Target sequence: MENVAPQPEPQPGPQPDFQRLTGALQDIATEYEKLVNLPPIAESAAIMQHIQEMQRQIQQTRTDITTDRRVTEYNSIARIQNSSVRKSDTPLTALRDYTTNADIPGFPATSAHLSNMSGPALDNVLTALGLPTNGSTEEKEKELRFYIGLKDPY

Starting binder sequence: SLEERIDRTDREIRRFAERNPGNAQAARLLLRMLDLARLLVEAGSPRSRRDAAKIVALAYRFMRALEQ

Predicted structure:
């Protein structure tokens, strides 16, 4: 039941209007360049420092949103592929780290390997997937099996 | 509130421009900074609001430095 129909993901809050923000930052830079008699005061340098920092933050935020979208799609497909796994020695499709879209070191290669994972090894994979690490080793294993798309064991 | 600070600072910048005609170009820069602050408030996140507050404070300090 838990994995029969995915719950709708909560929508993220309103995304910043990156075009308007980028335009506003460029307008400030343009007006700054027009000043010809600006005294050499710390405040004028601080303006450009903060504008440049905000430009960097906007680019990082855009990259983070793109990475989140990519990893969400990749892991959803991986879960679907794992849902057809029926034998304990069939290779799993590895899920990726939910923040970086990178491979997860120690992700189990098969259901059999997953059954043999230590508590610390489970914690590493669960953390990389953004899942809680409290509970017994058995509860952690069950949560990981469910999350990666495996059906009932046989 | 931060919205009230933005509106107050906007009025002060416009008076700064009226008092000192040679400051009109600097005033345009400062008003563009407040336009950015308003967009950041619209974005609504705690981070965007902190950035808006920093921009408003910086615009005010810059105006005050030019008056000296």
């Amino acid at each position: 039941m838990e994995n029969v129909a995915p719950q709708p993901e909560p929508q993220p809050g309103p995304q910043p209007d990156f075009q308007r923000l980028t335009g506003a930052l460029q307008d400030i830079a343009t007006e700054y360049e027009k000043l010809v008699n600006l005294p050499p005061i710390a405040e004028s340098a601080a303006i450009m420092q903060h504008i440049q920092e905000m430009q960097r933050q906007i680019q990082q935020t855009r990259t983070d949103i793109t990475t989140d979208r990519r990893v969400t799609e990749y892991n959803s497909i991986a879960r679907i592929q794992n849902s057809s796994v029926r034998k304990s020695d069939t290779p799993l499709t590895a899920l990726r780290d939910y923040t970086t879209n990178a491979d997860i070191p120690g992700f189990p290669a098969t259901s059999a390997h997953l059954s043999n994972m230590s508590g610390p090894a489970l914690d590493n994979v669960l953390t990389a997937l953004g899942l809680p690490t409290n509970g017994s080793t058995e509860e952690k294993e069950k949560e990981l099996r469910f999350y990666i798309g495996l059906k009932d064991p046989y | 509130s931060l919205e009230e600070r933005i509106d107050r600072t906007d009025r002060e910048i416009r008076r700064f421009a009226e008092r000192n005609p040679g400051n009109a170009q600097a005033a345009r820069l400062l008003l563009r900074m407040l336009d950015l602050a308003r967009l950041l408030v619209e974005a609504g996140s705690p981070r965007s609001r902190r950035d808006a507050a920093k921009i408003v404070a910086l615009a005010y300090r810059f105006m005050r430095a030019l008056e000296q």

The target was a SAP domain-containing protein from Pleosporomycetidae, possibly a single domain of it, and the binder was a minibinder of 68 residues. The site was largely helical, with nonpolar target residues such as Leu21, Leu25, Ile28, Ile47 and Met54 bordered by polar ones such as Arg20, Glu31 and Gln57. The starting binder met this surface with its second and third helices. Every structure and every verdict on binding came from computer prediction, not measurement.

## Round 1: Asp51Asn and Leu66Tyr

Asp51Asn and Leu66Tyr, both in the binder's third helix, together outperformed the starting design in silico. Asp51 had only grazed the target's Met54 and Gln57, whereas Asn51 hydrogen-bonded to His50 and Gln57 and packed against Met54. An amide can both donate and accept hydrogen bonds, and it is less costly to bury than a carboxylate.

Tyr66 made only faint contact with the target's Asn37 and Pro39, where leucine had rested on Pro39. Elsewhere, binder Gln25 lost a hydrogen bond to the backbone of target Lys34, and binder Phe62 left target Ile41. The contacts pointed toward Asn51 as the useful change, but neither edit was tested alone. Both were carried forward.

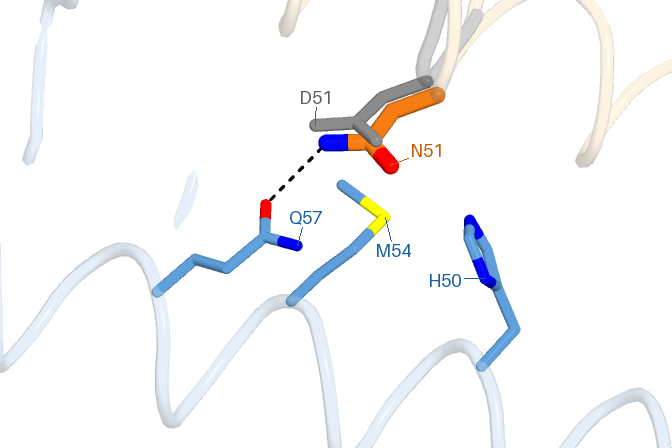
Asp51Asn near the target's His50, Met54 and Gln57, with the old side chain in gray, the new one in orange and target residues in blue. These views use one predicted model apiece and draw its polar contacts as dashes; the text goes by what most predictions agree on, which may be fewer bonds.

## Round 2: Arg28Lys and Met33Gly

Two edits in the second helix, Arg28Lys and Met33Gly, gave a predicted gain over the best design so far. Locally, each removed something. Arg28 had formed a salt bridge with the target's Glu31, while Lys28 found no lasting partner. Met33 had packed against the target's Ile28 and Ile47, while Gly33 hardly reached Ile28.

The binder, however, shifted on the target. Its Arg32 took over the salt bridge to Glu31, its Leu29 reached Leu35, and its Leu40 traded Met54 for Thr61, although its Leu36 lost Ala24 and Met54. The gain probably came from this new seating, which could not be assigned to either edit alone. Both were kept.

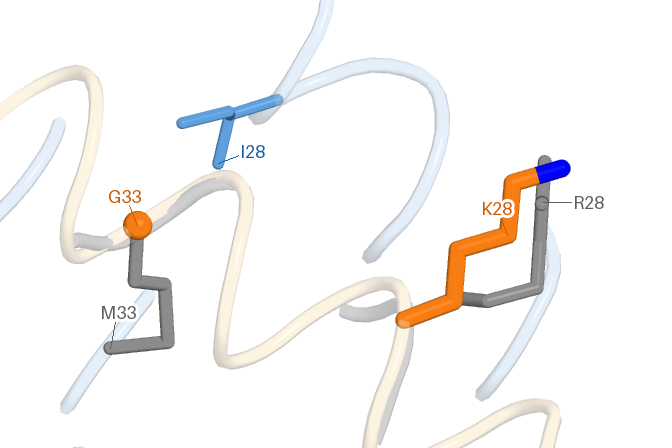
Met33Gly and Arg28Lys with the target's Ile28, the old binder superimposed on the new pose.

## Round 3: Arg32Tyr and Lys54His

Arg32Tyr in the second helix and Lys54His in the third left predicted binding about the same. Tyr32 lay against the target's Asp27 and Glu31, giving up arginine's salt bridge to Glu31 and its packing on Ile28. His54 kept lysine's contact with target Gln57 and added a hydrogen bond to it. Meanwhile, binder Lys28 paired with Glu31, which may have made up for the lost bridge. Neither edit was retained.

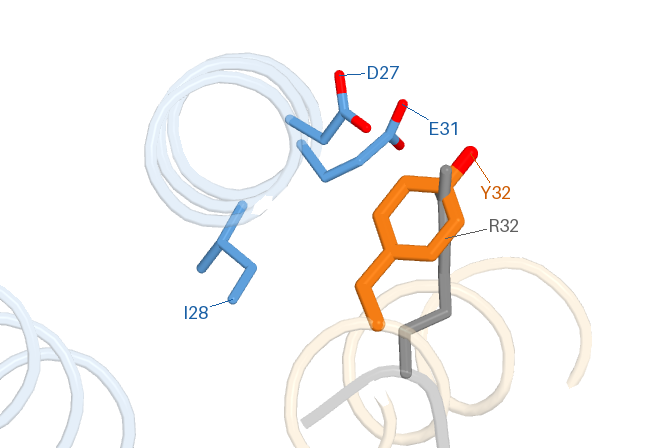
Arg32Tyr beside the target's Asp27, Ile28 and Glu31.

## Round 4: Leu29Glu

On its own, Leu29Glu was predicted to weaken binding greatly. Leu29, in the second helix, had packed against the target's Glu31, Tyr32 and Leu35. Glutamate still touched Glu31 and Leu35, but it lost Tyr32 and placed a negative charge close to that of Glu31. Binder Ile55 also came away from target Met54. Charge repulsion and poorer nonpolar packing were the likely causes, and leucine stayed.

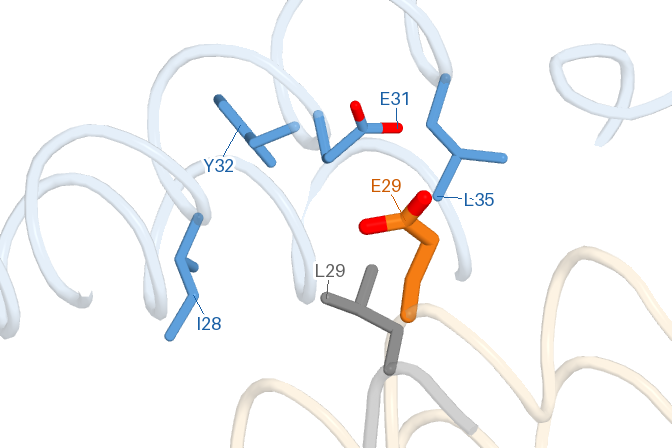
Leu29Glu among the target's Ile28, Glu31, Tyr32 and Leu35.

## Round 5: Leu29Arg and Phe62Arg

The pair Leu29Arg and Phe62Arg underperformed by a wide margin in silico. The variant could not be placed reliably on the target, so its contacts were unknown. Before the edits, Leu29 had covered the target's Tyr32 and Leu35, and Phe62, in the third helix, had covered Ile47, His50 and Ile51.

A positive charge near target Glu31 might have seemed attractive, but both arginines replaced side chains on largely nonpolar patches, where shielding a charge from water is costly. Either edit could have caused the loss, and both were dropped.

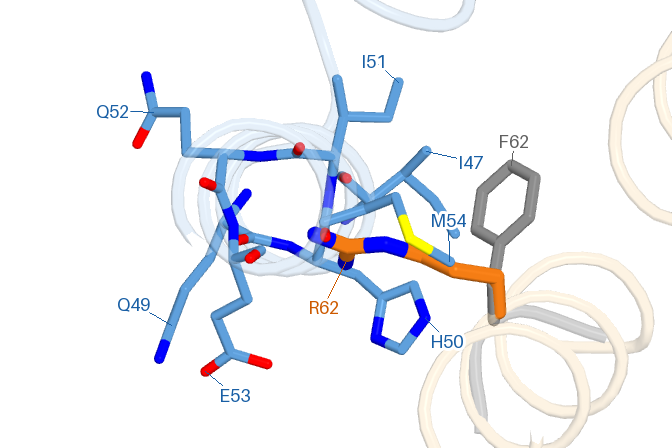
Phe62Arg near the target's Ile47, His50, Ile51 and Met54, with the variant overlaid on the earlier design's pose.

## Round 6: Leu39Phe and Tyr66Ile

A large predicted loss followed Leu39Phe and Tyr66Ile. Leu39, in the second helix, had packed against the target's Arg20 and Leu21, but phenylalanine held only Leu21, and nearby binder Ala43 lost target Pro16. Tyr66, which since the shift had rested on the target's Ile41 and Ile47, gave way to an isoleucine that merely brushed Ile47. Packing thus thinned at both ends of the interface, and the two effects could not be separated. The variant was discarded.

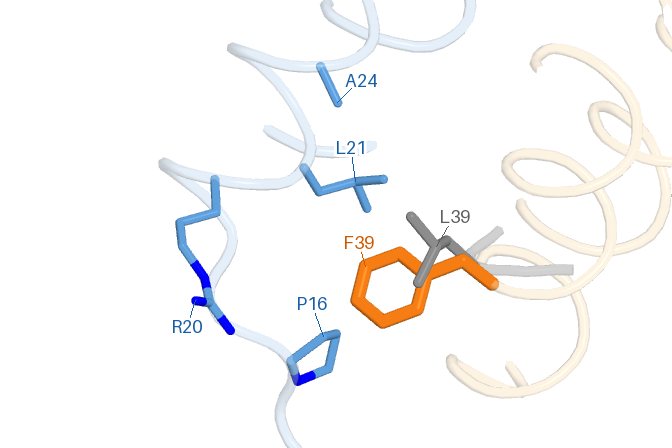
Leu39Phe beside the target's Pro16, Arg20, Leu21 and Ala24.

## Round 7: Ala43Val

Ala43Val, at the end of the second helix, was computed to be roughly neutral. Alanine and valine both packed against Pro16 in a target loop. The extra methyl groups apparently fitted without finding a new partner, and alanine was kept.

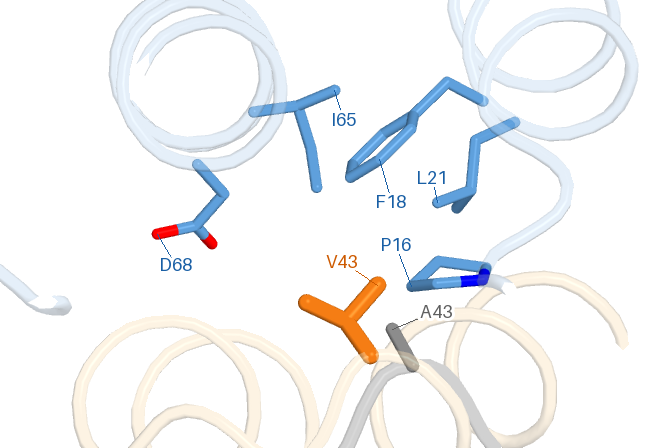
Ala43Val with the target's Pro16, Phe18, Leu21, Ile65 and Asp68.

## Round 8: Gly33Met and Leu39Phe

Combining Gly33Met with Leu39Phe was computed to be strongly unfavorable. No dependable pose emerged in which to read the new contacts. Methionine had occupied position 33 before the binder shifted and may have suited the new seating less well. Phenylalanine again displaced the leucine that packed on the target's Arg20 and Leu21. Its presence in both this variant and that of round 6 cast suspicion on it without isolating it. Neither edit went forward.

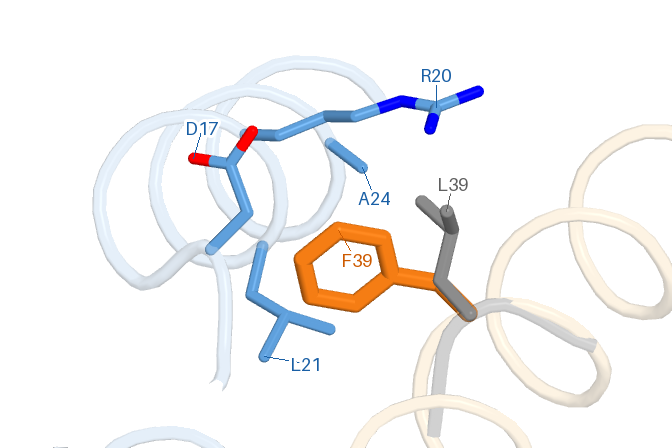
Leu39Phe near the target's Asp17, Arg20, Leu21 and Ala24, with the variant placed on the earlier design's pose.

## Round 9: Leu29Glu and Ser45Thr

Leu29Glu together with Ser45Thr underperformed the best design so far in silico. As in round 4, Glu29 lost the target's Tyr32 and sat close to the like charge of Glu31. In the loop between the binder's second and third helices, Thr45 preserved serine's hydrogen bond to target Asp68 and also packed against it. Among other changes, binder Glu42 gained a salt bridge to target Arg20.

The loss was smaller than with Leu29Glu alone, so threonine may have softened it, though it was never tried by itself. Both edits were set aside.

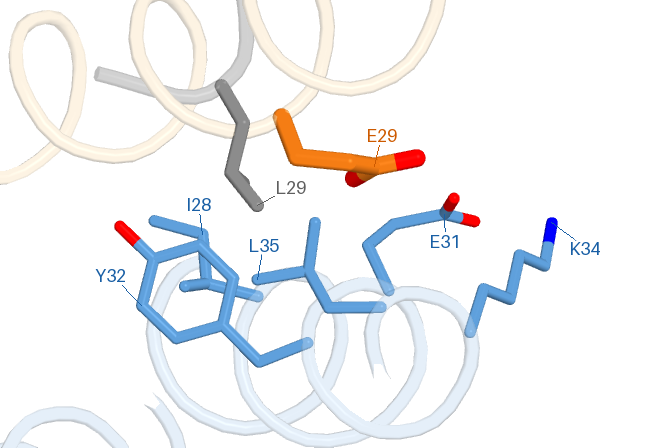
Leu29Glu with the target's Ile28, Glu31, Tyr32, Lys34 and Leu35.

## Round 10: Gln25Glu and Phe62Tyr

With Gln25Glu and Phe62Tyr, the prediction hardly moved. Gln25, in the second helix, had only skimmed the target's Leu35 and Leu38, so little was given up when Glu25 made no stable contact. Tyr62 packed on the target's Ile47, His50 and Ile51 just as phenylalanine had, suggesting that the shared ring did the work and the hydroxyl was tolerated. Binder Leu29 lost target Leu35. The best design so far stood unchanged.

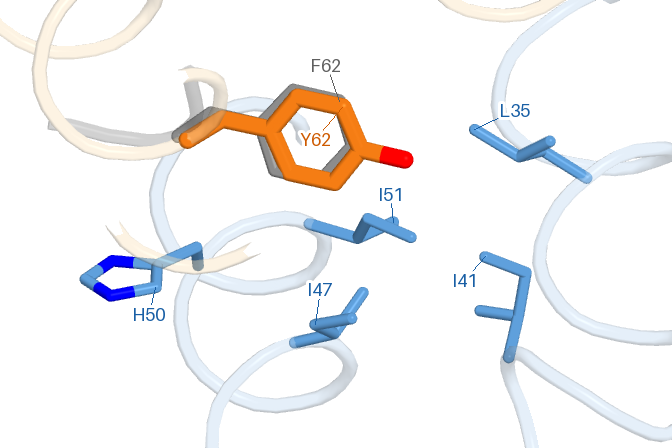
Phe62Tyr among the target's Leu35, Ile41, Ile47, His50 and Ile51.

## Round 11: Leu58Arg

The single edit Leu58Arg brought a large predicted loss. Leu58, in the third helix, had packed against the target's Glu53, Met54 and Gln57, whereas the arginine variant had no trustworthy pose. Although two of those neighbors were polar, leucine had probably been covering their carbon-rich stems along with Met54. A long, charged side chain apparently could not do that job, even with an acidic residue nearby. Leucine remained.

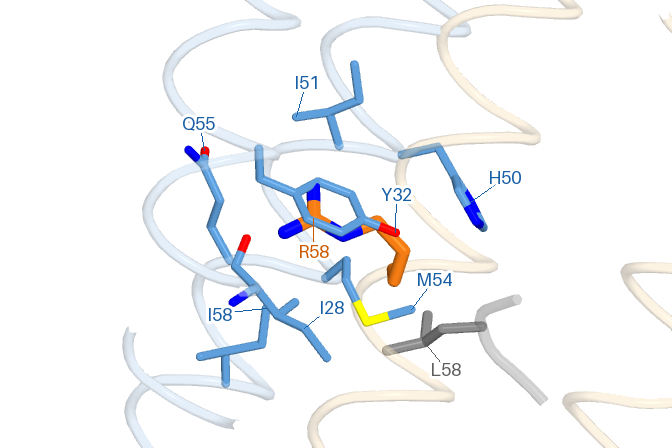
Leu58Arg near the target's Tyr32, His50, Ile51 and Met54, with the variant superimposed on the earlier design's pose.

## Round 12: Leu39Val

Leu39Val was predicted to weaken binding sharply, and the model no longer settled on a convincing complex. Valine is nonpolar like leucine, but it is shorter, branches next to the backbone and is less suited to a helix. It may have failed to reach the target's Arg20 and Leu21. Taken with the phenylalanine variants, this suggested that position 39 needed leucine's shape as well as its nonpolar character. The edit was rejected.

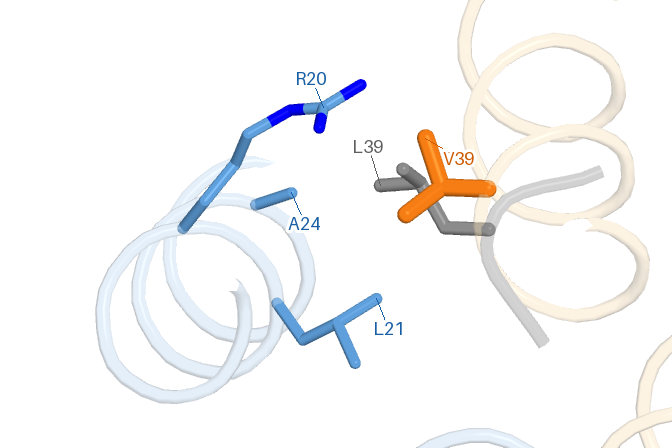
Leu39Val beside the target's Arg20, Leu21 and Ala24.

## Round 13: Arg47Met

Arg47Met, near the start of the third helix, was computed to be highly unfavorable. Arg47 had formed a salt bridge with the target's Asp68, hydrogen-bonded to the backbone of Thr99, and packed against Asp64, Thr67 and Thr99. Methionine kept the packing on Asp64 and Thr99 but could supply neither polar interaction, and binder Leu40 also lost target Ile65. Since a long side chain alone did not suffice, the charged, hydrogen-bonding tip was probably what this acidic corner required. Arginine was retained.

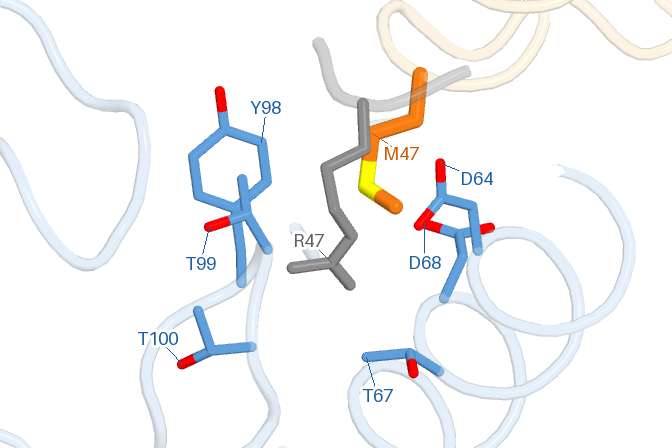
Arg47Met among the target's Asp64, Thr67, Asp68, Tyr98 and Thr99.

## Round 14: Arg32His and Phe62Trp

The variant carrying Arg32His and Phe62Trp underperformed badly in silico. His32 lost arginine's salt bridge to the target's Glu31 and scarcely met Ile28. Trp62 kept the target's Ile47, His50 and Ile51 and added Leu35, while binder Glu42 gained a salt bridge to target Arg20.

These contacts did not readily explain so large a loss, because position 32 had given up the same bridge in round 3 without a net cost. The lack of a replacement bridge or the bulk of tryptophan might have mattered. Neither edit was kept.

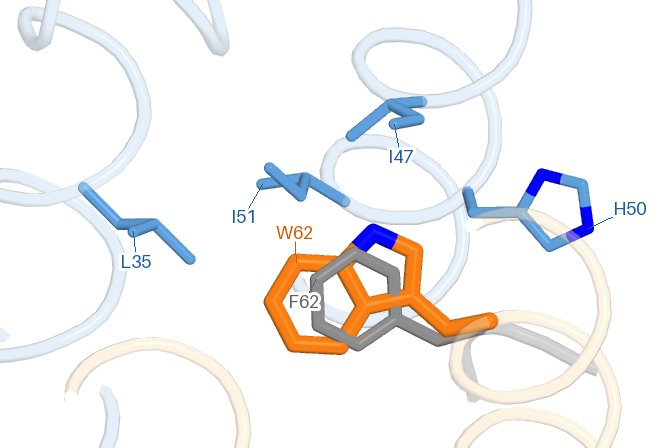
Phe62Trp against the target's Leu35, Ile47, His50 and Ile51.

## Round 15: Gly33Gln

Gly33Gln, made alone, was predicted to strengthen binding. Glycine had offered only a glancing contact with the target's Ile28. Glutamine reached across to pack against Tyr32 and Met54 and hydrogen-bonded to Tyr32. Binder Ile55 gained target Gln57, while binder Tyr66 lost target Ile47.

Glutamine probably filled space left empty by glycine, with an amide suited to the polar tyrosine, and it also favors a helix more than glycine does. The similarly sized methionine of round 8 lacked that amide, although Leu39Phe clouded the comparison. Gln33 joined the best design so far.

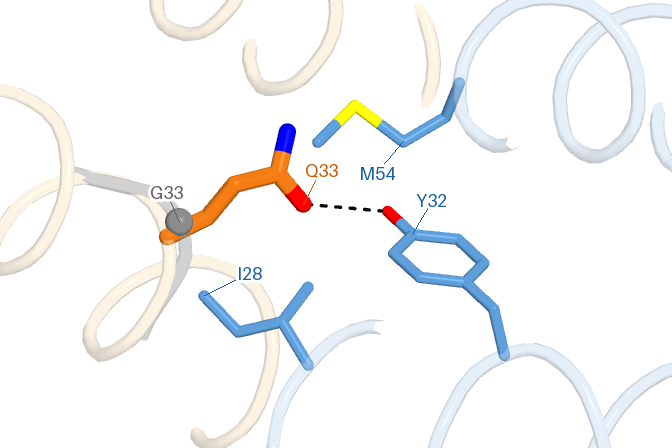
Gly33Gln with the target's Ile28, Tyr32 and Met54.

## Round 16: Arg32Lys and Ser48Gln

Arg32Lys and Ser48Gln produced no clear predicted change. Arg32 had by then formed its salt bridge with the target's Asp27, which Lys32 only packed against. In the third helix, Gln48 kept serine's hydrogen bond to target Asp68 and added one to the backbone of Asp64. Binder Lys28 paired with target Glu31 but also approached the like charge of Lys34, and binder Gln33, Leu36 and Ser45 lost Met54, Leu25 and Asp68, respectively. Gains and losses seemed to cancel, and the edits were not adopted.

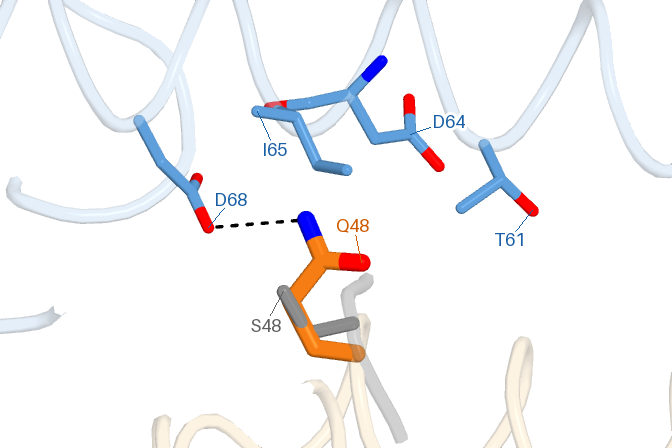
Ser48Gln beside the target's Thr61, Asp64, Ile65 and Asp68.

## The final design

The best design overall came from round 15: SLEERIDRTDREIRRFAERNPGNAQAAKLLLRQLDLARLLVEAGSPRSRRNAAKIVALAYRFMRAYEQ

It differed from the start by Arg28Lys, Met33Gln (by way of glycine), Asp51Asn and Leu66Tyr. It far outperformed the starting design in silico, and its interface was predicted with confidence.

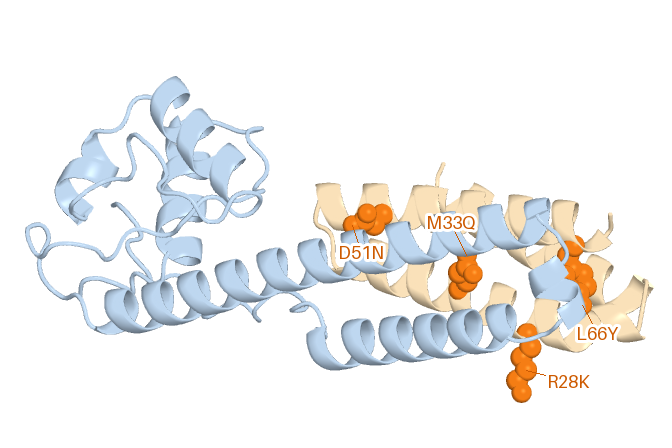
The whole final complex, with the target in pale blue, the binder in pale orange and the side chains that differ from the start as orange spheres.

## What this target wanted from a binder

The predictions favored a nonpolar core along two binder helices. Leu29 covered the target's Ile28 and Tyr32, Leu39 covered Arg20 and Leu21, and Leu58 covered Met54 and its neighbors, and a single edit at each caused a large predicted loss. Position 62 suited a phenylalanine or tyrosine ring against the target's Ile47 and Ile51. Binder Leu36, Leu40 and Ile55 completed this surface but were never varied.

Around that core, the predictions favored polar side chains with definite partners. Binder Arg47 paired with the target's Asp64 and Asp68 and reached the backbone of Thr99, with Ser45 and Ser48 also hydrogen-bonding to Asp68. Binder Gln33 bonded to target Tyr32, and binder Asn51 to Gln57 and Asp64. Positions 25, 43, 48 and 54 appeared more forgiving, as did position 32 in some combinations.

The changes to avoid, by these predictions, were charges in the nonpolar core, including an acid beside target Glu31, a different shape at position 39, and removal of the charged tip at position 47.